# Side-chain replacements in a minibinder for a bacterial DUF4382 protein

The target is a bacterial DUF4382 domain-containing protein: MKLITTYKALFYSVLITLTLSSCSKEYETETYSNSALVTIKLTGLPSQFSHVNIEISDIQFQVKADATDADAWISLNTVNMGIHDFCQIIGDRVVTLVDFDEVSLSHIYNLKLILGENNSLINQGLNYDLVMAPELQGATVNLVDKELNSNKIYEFVIEFDIPESIIILDGMAQLRPKTSVTLRQFQLF

The starting design is a three-helix minibinder of 89 residues: SSAAERARRERNRKNLGAAIGALRRGIRLLRANGRDEAADDLSIYERLLEKIQEEGERTNFDLTPRQLQLITDAMILLLEILAKAIADQ

Predicted complex (target, then binder):
Amino acid sequence: MKLITTYKALFYSVLITLTLSSCSKEYETETYSNSALVTIKLTGLPSQFSHVNIEISDIQFQVKADATDADAWISLNTVNMGIHDFCQIIGDRVVTLVDFDEVSLSHIYNLKLILGENNSLINQGLNYDLVMAPELQGATVNLVDKELNSNKIYEFVIEFDIPESIIILDGMAQLRPKTSVTLRQFQLF
Amino acid sequence: SSAAERARRERNRKNLGAAIGALRRGIRLLRANGRDEAADDLSIYERLLEKIQEEGERTNFDLTPRQLQLITDAMILLLEILAKAIADQ
């Protein structure tokens, strides 16, 4: 069958590539790791707004059961921090915030997305400063409850619920950030 | 910078490029045959190897043992996915 022959051709070409790359026998190779690879992507739900600019400042994992512990939270190595327009980041259009960071093996209790103060939106041609609700601490926290294992890639996708996160009242726009997180994991050998 | 060291770095560059090419070809083949979930799974490994290539360009392809292991692991995964696709025919 033509499909099976095409798959077989690629399969054997990969085998040959692997055989050629195995000529690194000149030194002992250590293949273990005390870390996992983590990638984190950001997307949003569609909204009625023309532009929704939200500042992303940091991403943290909770690595101790007691979130109030001094060392409970670690910051990840981040990329693409700053202001993002959530009218451009919808569904499959994502921004990478953590790009295959090596994270020490631990139990991850929660994921925190930390927002900045420079937030705005355009609604029906009018520009609004988007002000964090005063009782909030400028972050979202989502349950993870996952033991990180070596030889895995963990992909987190943070989905920002823009329509439910924004309240416009009396000509004022208030941000009450709501996010959800999905996790996929991939085996490394 | 010995001749042996230059040859090793050139081999790393060539092998990594071939690995990325194989992943891209596997992704295209899987999508063309309606196996989008498997293609999406491979896409994470293609992105990982592209990051390793970017890092390698900054070190003139003096790849670490960890980076070399990740390239091998991605190729082993590609073999598993292709073997499953062959078996499902």

The site has two parts. Binder helices 1 and 3 meet a largely hydrophobic helix near the target's N-terminus, which carries Tyr7, Leu10, Phe11 and Val14. Binder helices 2 and 3 cover the target's strands and tail, where Phe100, Phe186, Leu188 and Phe189 lie among the charged Asp99, Glu102 and Arg184. Every structure here, and every gain, loss or tie, is computed rather than measured.

1. What do A18S and I76F do to the starting design? Ala18 in helix 1 has no stable target contact, while Ile76 in helix 3 rests on the target's Phe189. Predicted affinity holds about level, and the starting design stays. Phe76 reaches the target's Leu18 as well as Phe189, to no evident benefit, and Ser18 remains unengaged.

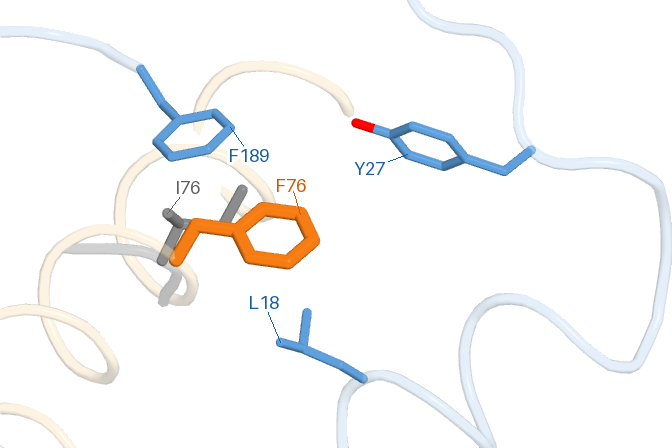
I76F beside target Leu18 and Phe189, with the old side chain gray, the new one orange and target residues blue. Dashes in these pictures mark polar contacts in a single prediction; the text follows the consensus of the predictions, so the two can differ.

2. How does a variant with I44L and T72L fare? Ile44 in helix 2 lies against the target's Phe100 and Phe186, and Thr72 in helix 3 grazes its Leu18. The predicted effect is neutral, so neither is kept. Leu44 adds target Ile153 and Glu155, but contacts lost by binder Leu48 and Glu80 may offset that.

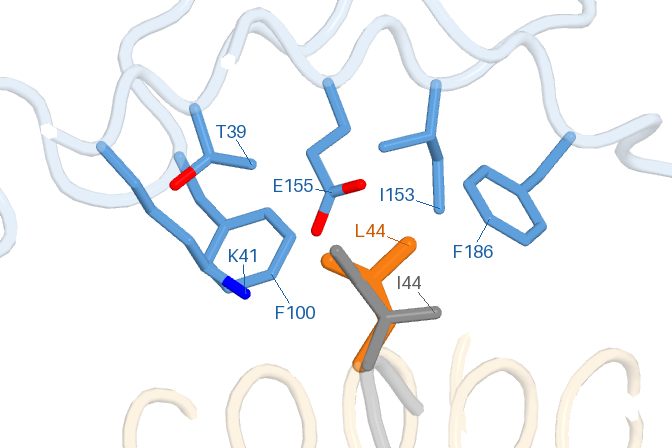
I44L among target Phe100, Ile153, Glu155 and Phe186.

3. What about D41M with Q69H? Asp41 in helix 2 forms a salt bridge with the target's Arg184 and touches Phe186, while Gln69 in helix 3 skims the target's loops. Predicted binding is much the same, and the pair is set aside. Met41 gives up the bridge, perhaps balanced by His69 hydrogen-bonding to the backbone of target Phe189.

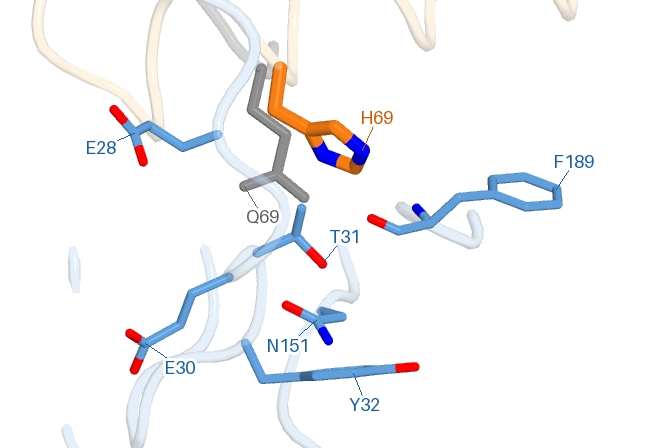
Q69H near target Thr31, Tyr32 and Phe189.

4. What happens with I44A and D73F? Binder Ile44 touches target Phe100 and Phe186, and Asp73 in helix 3 lies against target Leu188 and Phe189. Predicted affinity rises, making this the best design so far. Ala44 retains only Phe186 and Phe73 only Phe189, but binder Asp40 now pairs with target Arg184, and binder Asp41 bonds to the backbone of target Gln187. Helix 2 may settle more favorably, though neither replacement can be credited alone.

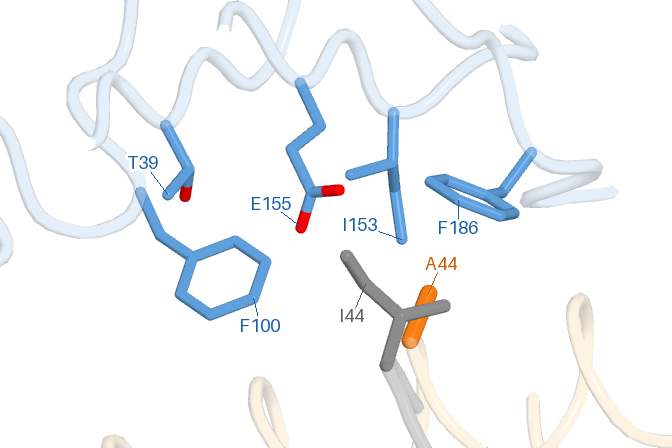
I44A facing target Phe100 and Phe186.

5. Do I20L and R66D make a difference? Ile20 in helix 1 has no lasting target contact, whereas Arg66 in helix 3 forms a salt bridge with the target's Glu102. The pair is expected to hurt badly and is dropped. The binder can no longer be placed reliably on the target. Repulsion between Asp66 and that glutamate is plausible, but Leu20 could also disturb the binder's own packing.

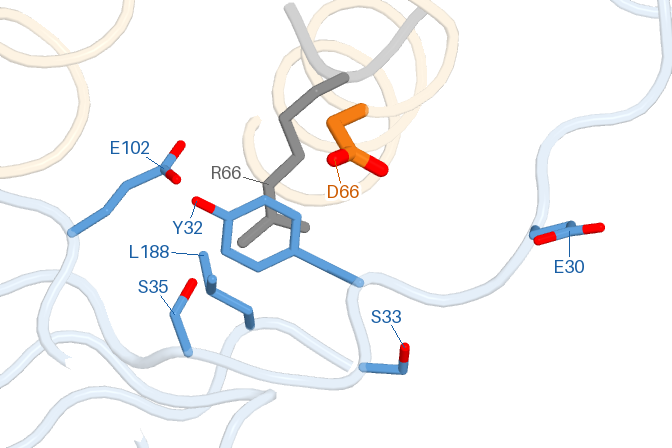
R66D with target Ser33 and Glu102.

6. What follows from R9Q and R25I, both in helix 1? Arg9 has no regular partner on the target, and Arg25 leans on target Leu10. Predicted affinity hardly moves, so both arginines stay. Ile25 still meets Leu10, suggesting that this contact needs the arginine's carbon chain more than its charge.

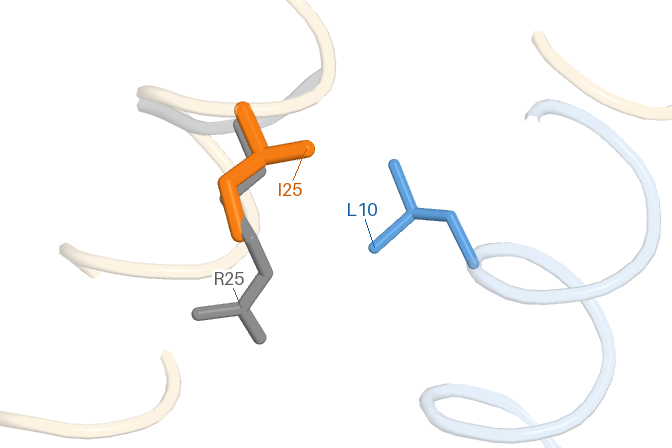
R25I next to target Leu10.

7. How does the interface take L29H and L77E? Leu29 in helix 1 covers the target's Leu3, Thr6 and Tyr7, and Leu77 in helix 3 meets its Gln187. This variant is a poorer predicted binder and is discarded. His29 loses Leu3, and Glu77 only brushes Gln187, so thinner packing at either place may be responsible.

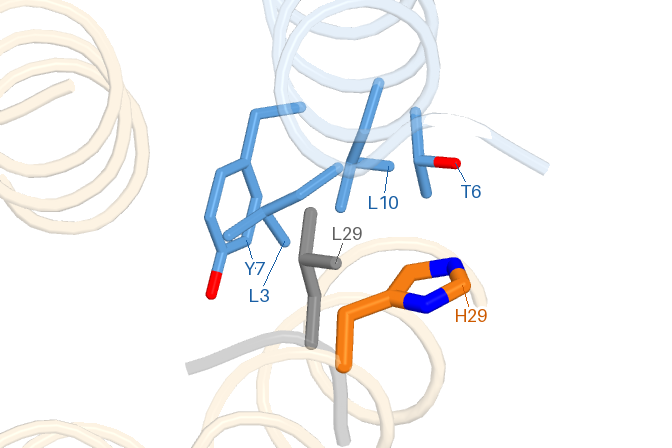
L29H beside target Leu3, Thr6 and Tyr7.

8. What if L29K is paired with I86L? Binder Leu29 sits on the target's N-terminal helix, where Ile86 of binder helix 3 also touches Ile4, Tyr7, Lys8 and Phe11. The predicted effect is negative, and neither is retained. Leu86 keeps the same partners, while Lys29 trades target Leu3 for Leu10. The cost may arise farther away, as binder Asp40 loses its salt bridge and binder Glu37 approaches the like-charged target Asp92.

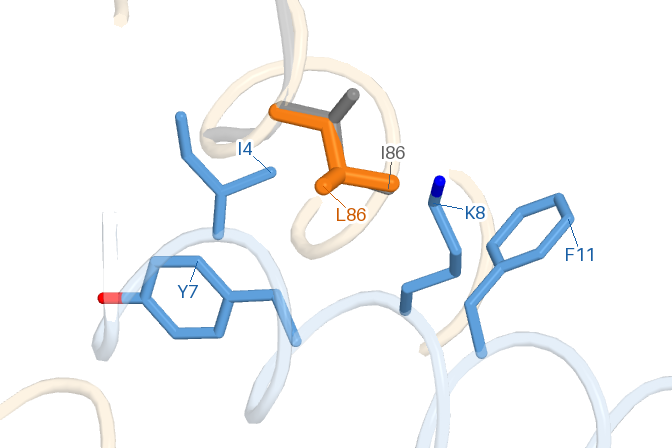
I86L among target Ile4, Tyr7, Lys8 and Phe11, with the old binder laid onto the new pose.

9. Where do L48F and Q89I lead? Leu48 in helix 2 contacts the target's Leu37 and Phe100, and the binder's terminal Gln89 contacts target Ile4 and Tyr7. Predicted affinity falls, so variant 4 remains the best design so far. Phe48 exchanges Leu37 for target Ile153 and Phe186, and Ile89 adds target Leu3. The bulky ring may displace helix 2, since binder Asp40 and Asp41 lose their polar links.

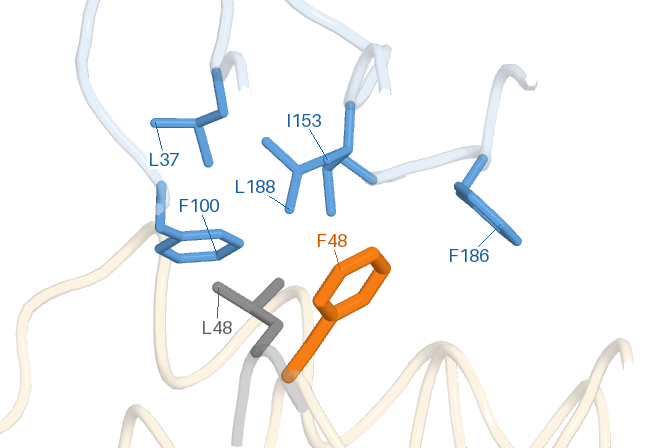
L48F amid target Leu37, Phe100, Ile153 and Phe186.

10. What is the effect of R35M and D41R? Arg35, in a binder loop, just reaches target Tyr7, and binder Asp41 bonds to the backbone of target Gln187. The combination is predicted to impair binding severely and is rejected. Met35 stays marginal and Arg41 preserves the bond, so the contacts explain little. An added positive charge in the region of target Arg184 is one possible cause.

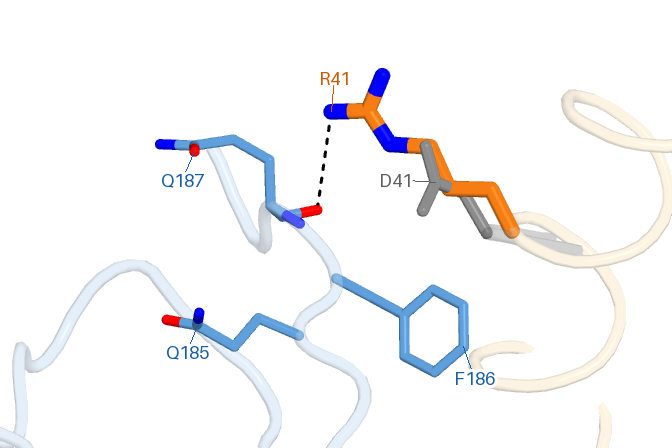
D41R alongside target Phe186 and Gln187.

11. How do N33D and M75Q compare? Asn33 in helix 1 touches the target's Leu3, and Met75 in helix 3 lies on its Val14 and Leu18. Together they are expected to help, and both are carried forward. Asp33 keeps Leu3 and adds a hydrogen bond to target Tyr7, while Gln75 retains only Leu18. A carboxylate is a good acceptor for a tyrosine hydroxyl, which may explain the gain, although N33D is not tested alone.

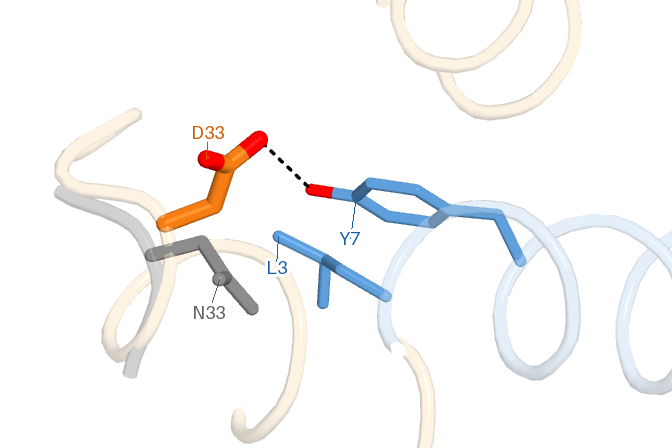
N33D with target Leu3 and Tyr7.

12. What comes of L79V and L82D in helix 3? Leu79 sits against the target's Phe11, Val14 and Leu15, and Leu82 against its Tyr7, Leu10 and Phe11. Predicted affinity falls steeply, and the leucines stay. Val79 reaches only Val14, and Asp82 scarcely meets Tyr7. Shortening one side chain and charging the other probably breaks up the hydrophobic seam along this helix.

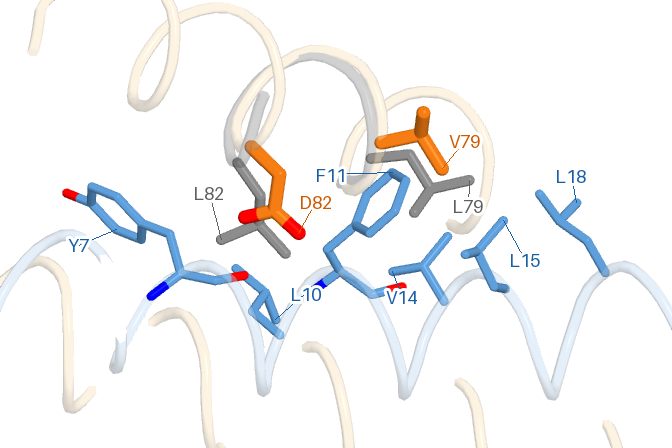
L79V and L82D opposite target Tyr7, Leu10, Phe11, Val14 and Leu15.

13. Does anything change with R25E and D40L? Binder Arg25 rests on target Leu10, while Asp40 in helix 2 pairs with target Arg184 and touches Phe186. The result is a far poorer predicted binder, which is not pursued. It adopts a different pose, with neither new residue in stable contact. Losing the salt bridge may contribute, but the shift makes the cause hard to assign.

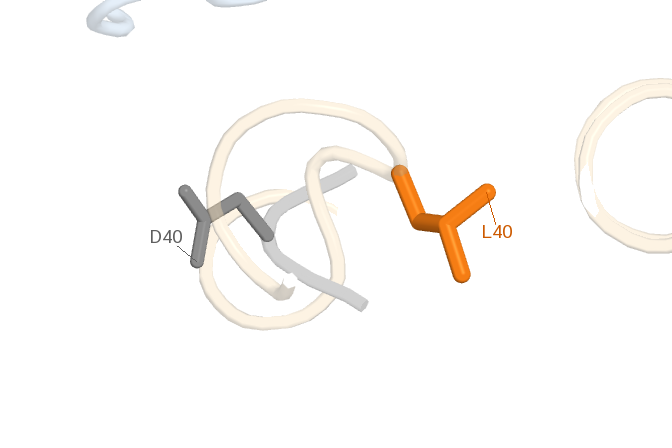
D40L with the old binder laid onto the new pose, and no target residue near enough to draw.

14. What do I76W and I86V bring to helix 3? Ile76 now only grazes the target's Leu18, while Ile86 contacts its Tyr7, Lys8 and Phe11. The predicted effect is strongly negative, leaving variant 11 the best design so far. Trp76 settles on Leu18, and Val86 gains target Ile4 but loses Phe11. Valine may be too short here, or the large indole may shift the binder, whose Asp41 also parts from target Gln187.

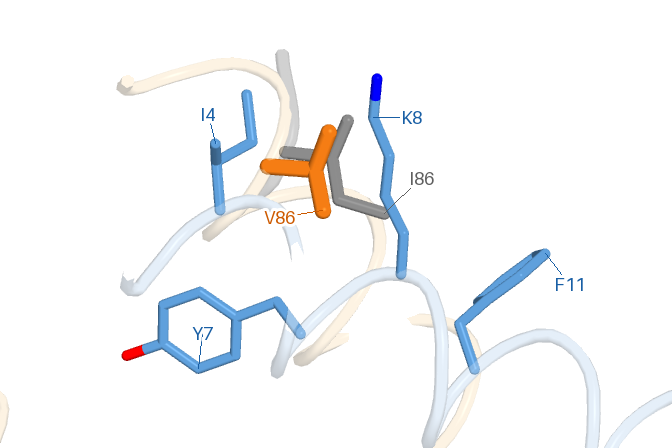
I86V near target Ile4, Tyr7, Lys8 and Phe11.

15. How does helix 2 respond to Y45S and E54R? Tyr45 lies on the target's Leu188, and Glu54 has no consistent partner. The pair is predicted to improve binding and joins the best design so far. Arg54 forms a salt bridge with target Asp99, a likely benefit of reversing the charge. Ser45 makes only glancing contacts but may free up room, as binder Leu70 now reaches target Leu37 and binder Phe73 reaches target Leu188.

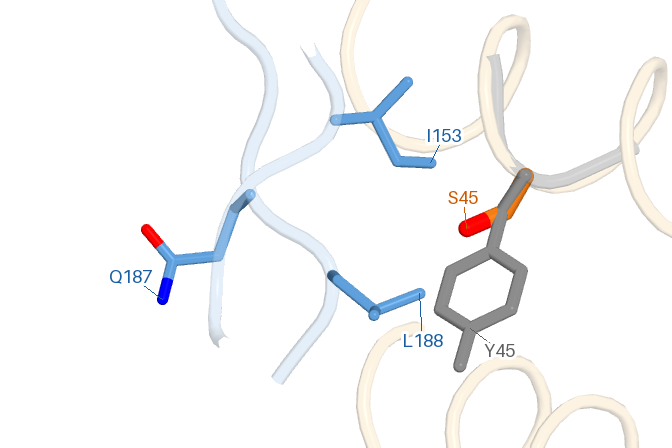
Y45S beside target Ile153, Gln187 and Leu188.

16. What happens when R25Q accompanies F73D, a return to the starting aspartate? Binder Arg25 touches target Leu10, and binder Phe73 touches target Leu188 and Phe189. No clear change in binding is predicted, and the variant is not adopted. Gln25 keeps Leu10 and Asp73 keeps Phe189. The ring thus seems dispensable, hinting that I44A matters more in variant 4, though the surrounding sequence differs.

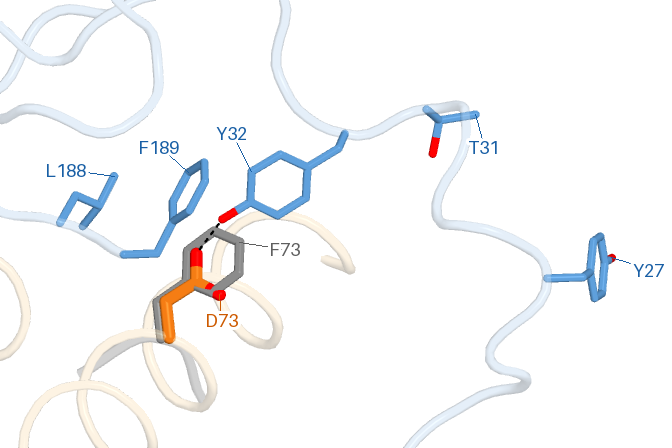
F73D near target Leu188 and Phe189.

17. How do L29Q and D41T perform? Binder Leu29 contacts target Thr6 and Tyr7, and binder Asp41 bonds to the backbone of target Gln187. Predicted affinity is about unchanged, so neither is taken up. Gln29 holds both partners, and Thr41 touches Gln187 without the hydrogen bond, which suggests that this bond is not essential.

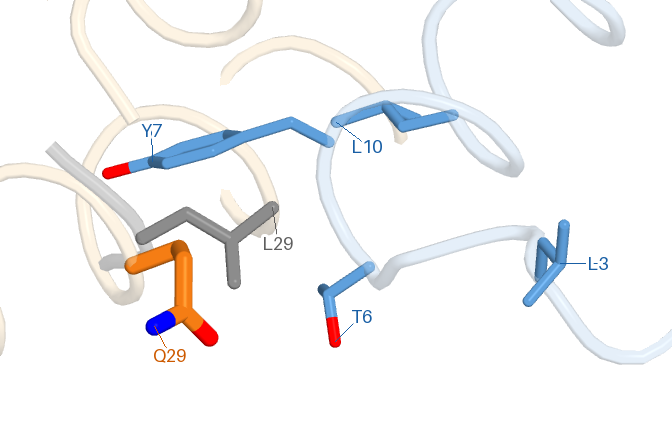
L29Q against target Thr6 and Tyr7.

The overall best is variant 15, a far better predicted binder than the start, with a confidently modelled interface. It carries N33D, I44A, Y45S, E54R, D73F and M75Q: SSAAERARRERNRKNLGAAIGALRRGIRLLRADGRDEAADDLSASERLLEKIQREGERTNFDLTPRQLQLITFAQILLLEILAKAIADQ

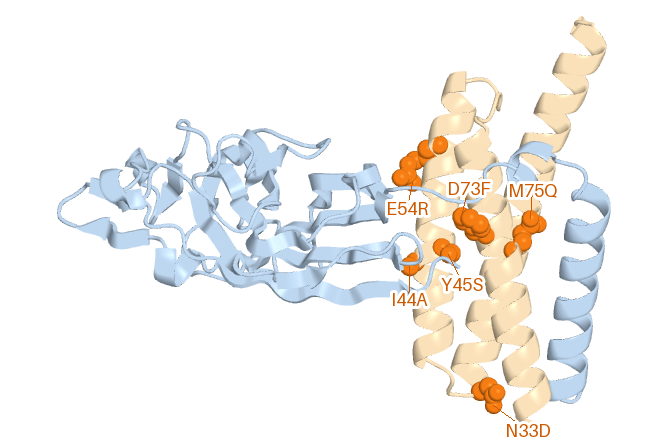
The final complex, with the target pale blue, the binder pale orange and side chains that differ from the start as orange spheres.

Along the target's N-terminal helix, the predictions favor full-sized aliphatic side chains: binder Leu79, Leu82 and Ile86 together cover target Tyr7, Leu10, Phe11 and Val14. Beside that seam, they favor a design with a hydrogen-bond acceptor at binder position 33 for target Tyr7. Binder positions 25, 29 and 75 appear to tolerate glutamine, although variants with histidine or lysine at 29 are poorer predicted binders.

Over the strands, the predictions favor matched charges: binder Asp40 opposite target Arg184, binder Arg54 opposite target Asp99, and binder Arg66 opposite target Glu102. Between these, the preferred design has small residues at binder positions 44 and 45 and leucines at 48, 70 and 77.

Because the replacements come in pairs, each preference is an inference. Still, the predictions argue against shortening or charging the hydrophobic seam, removing the acid at binder position 40, or reversing the charge at 41 or 66. They also give no reason to add aromatic bulk at 48 or 76 simply to touch more of the target.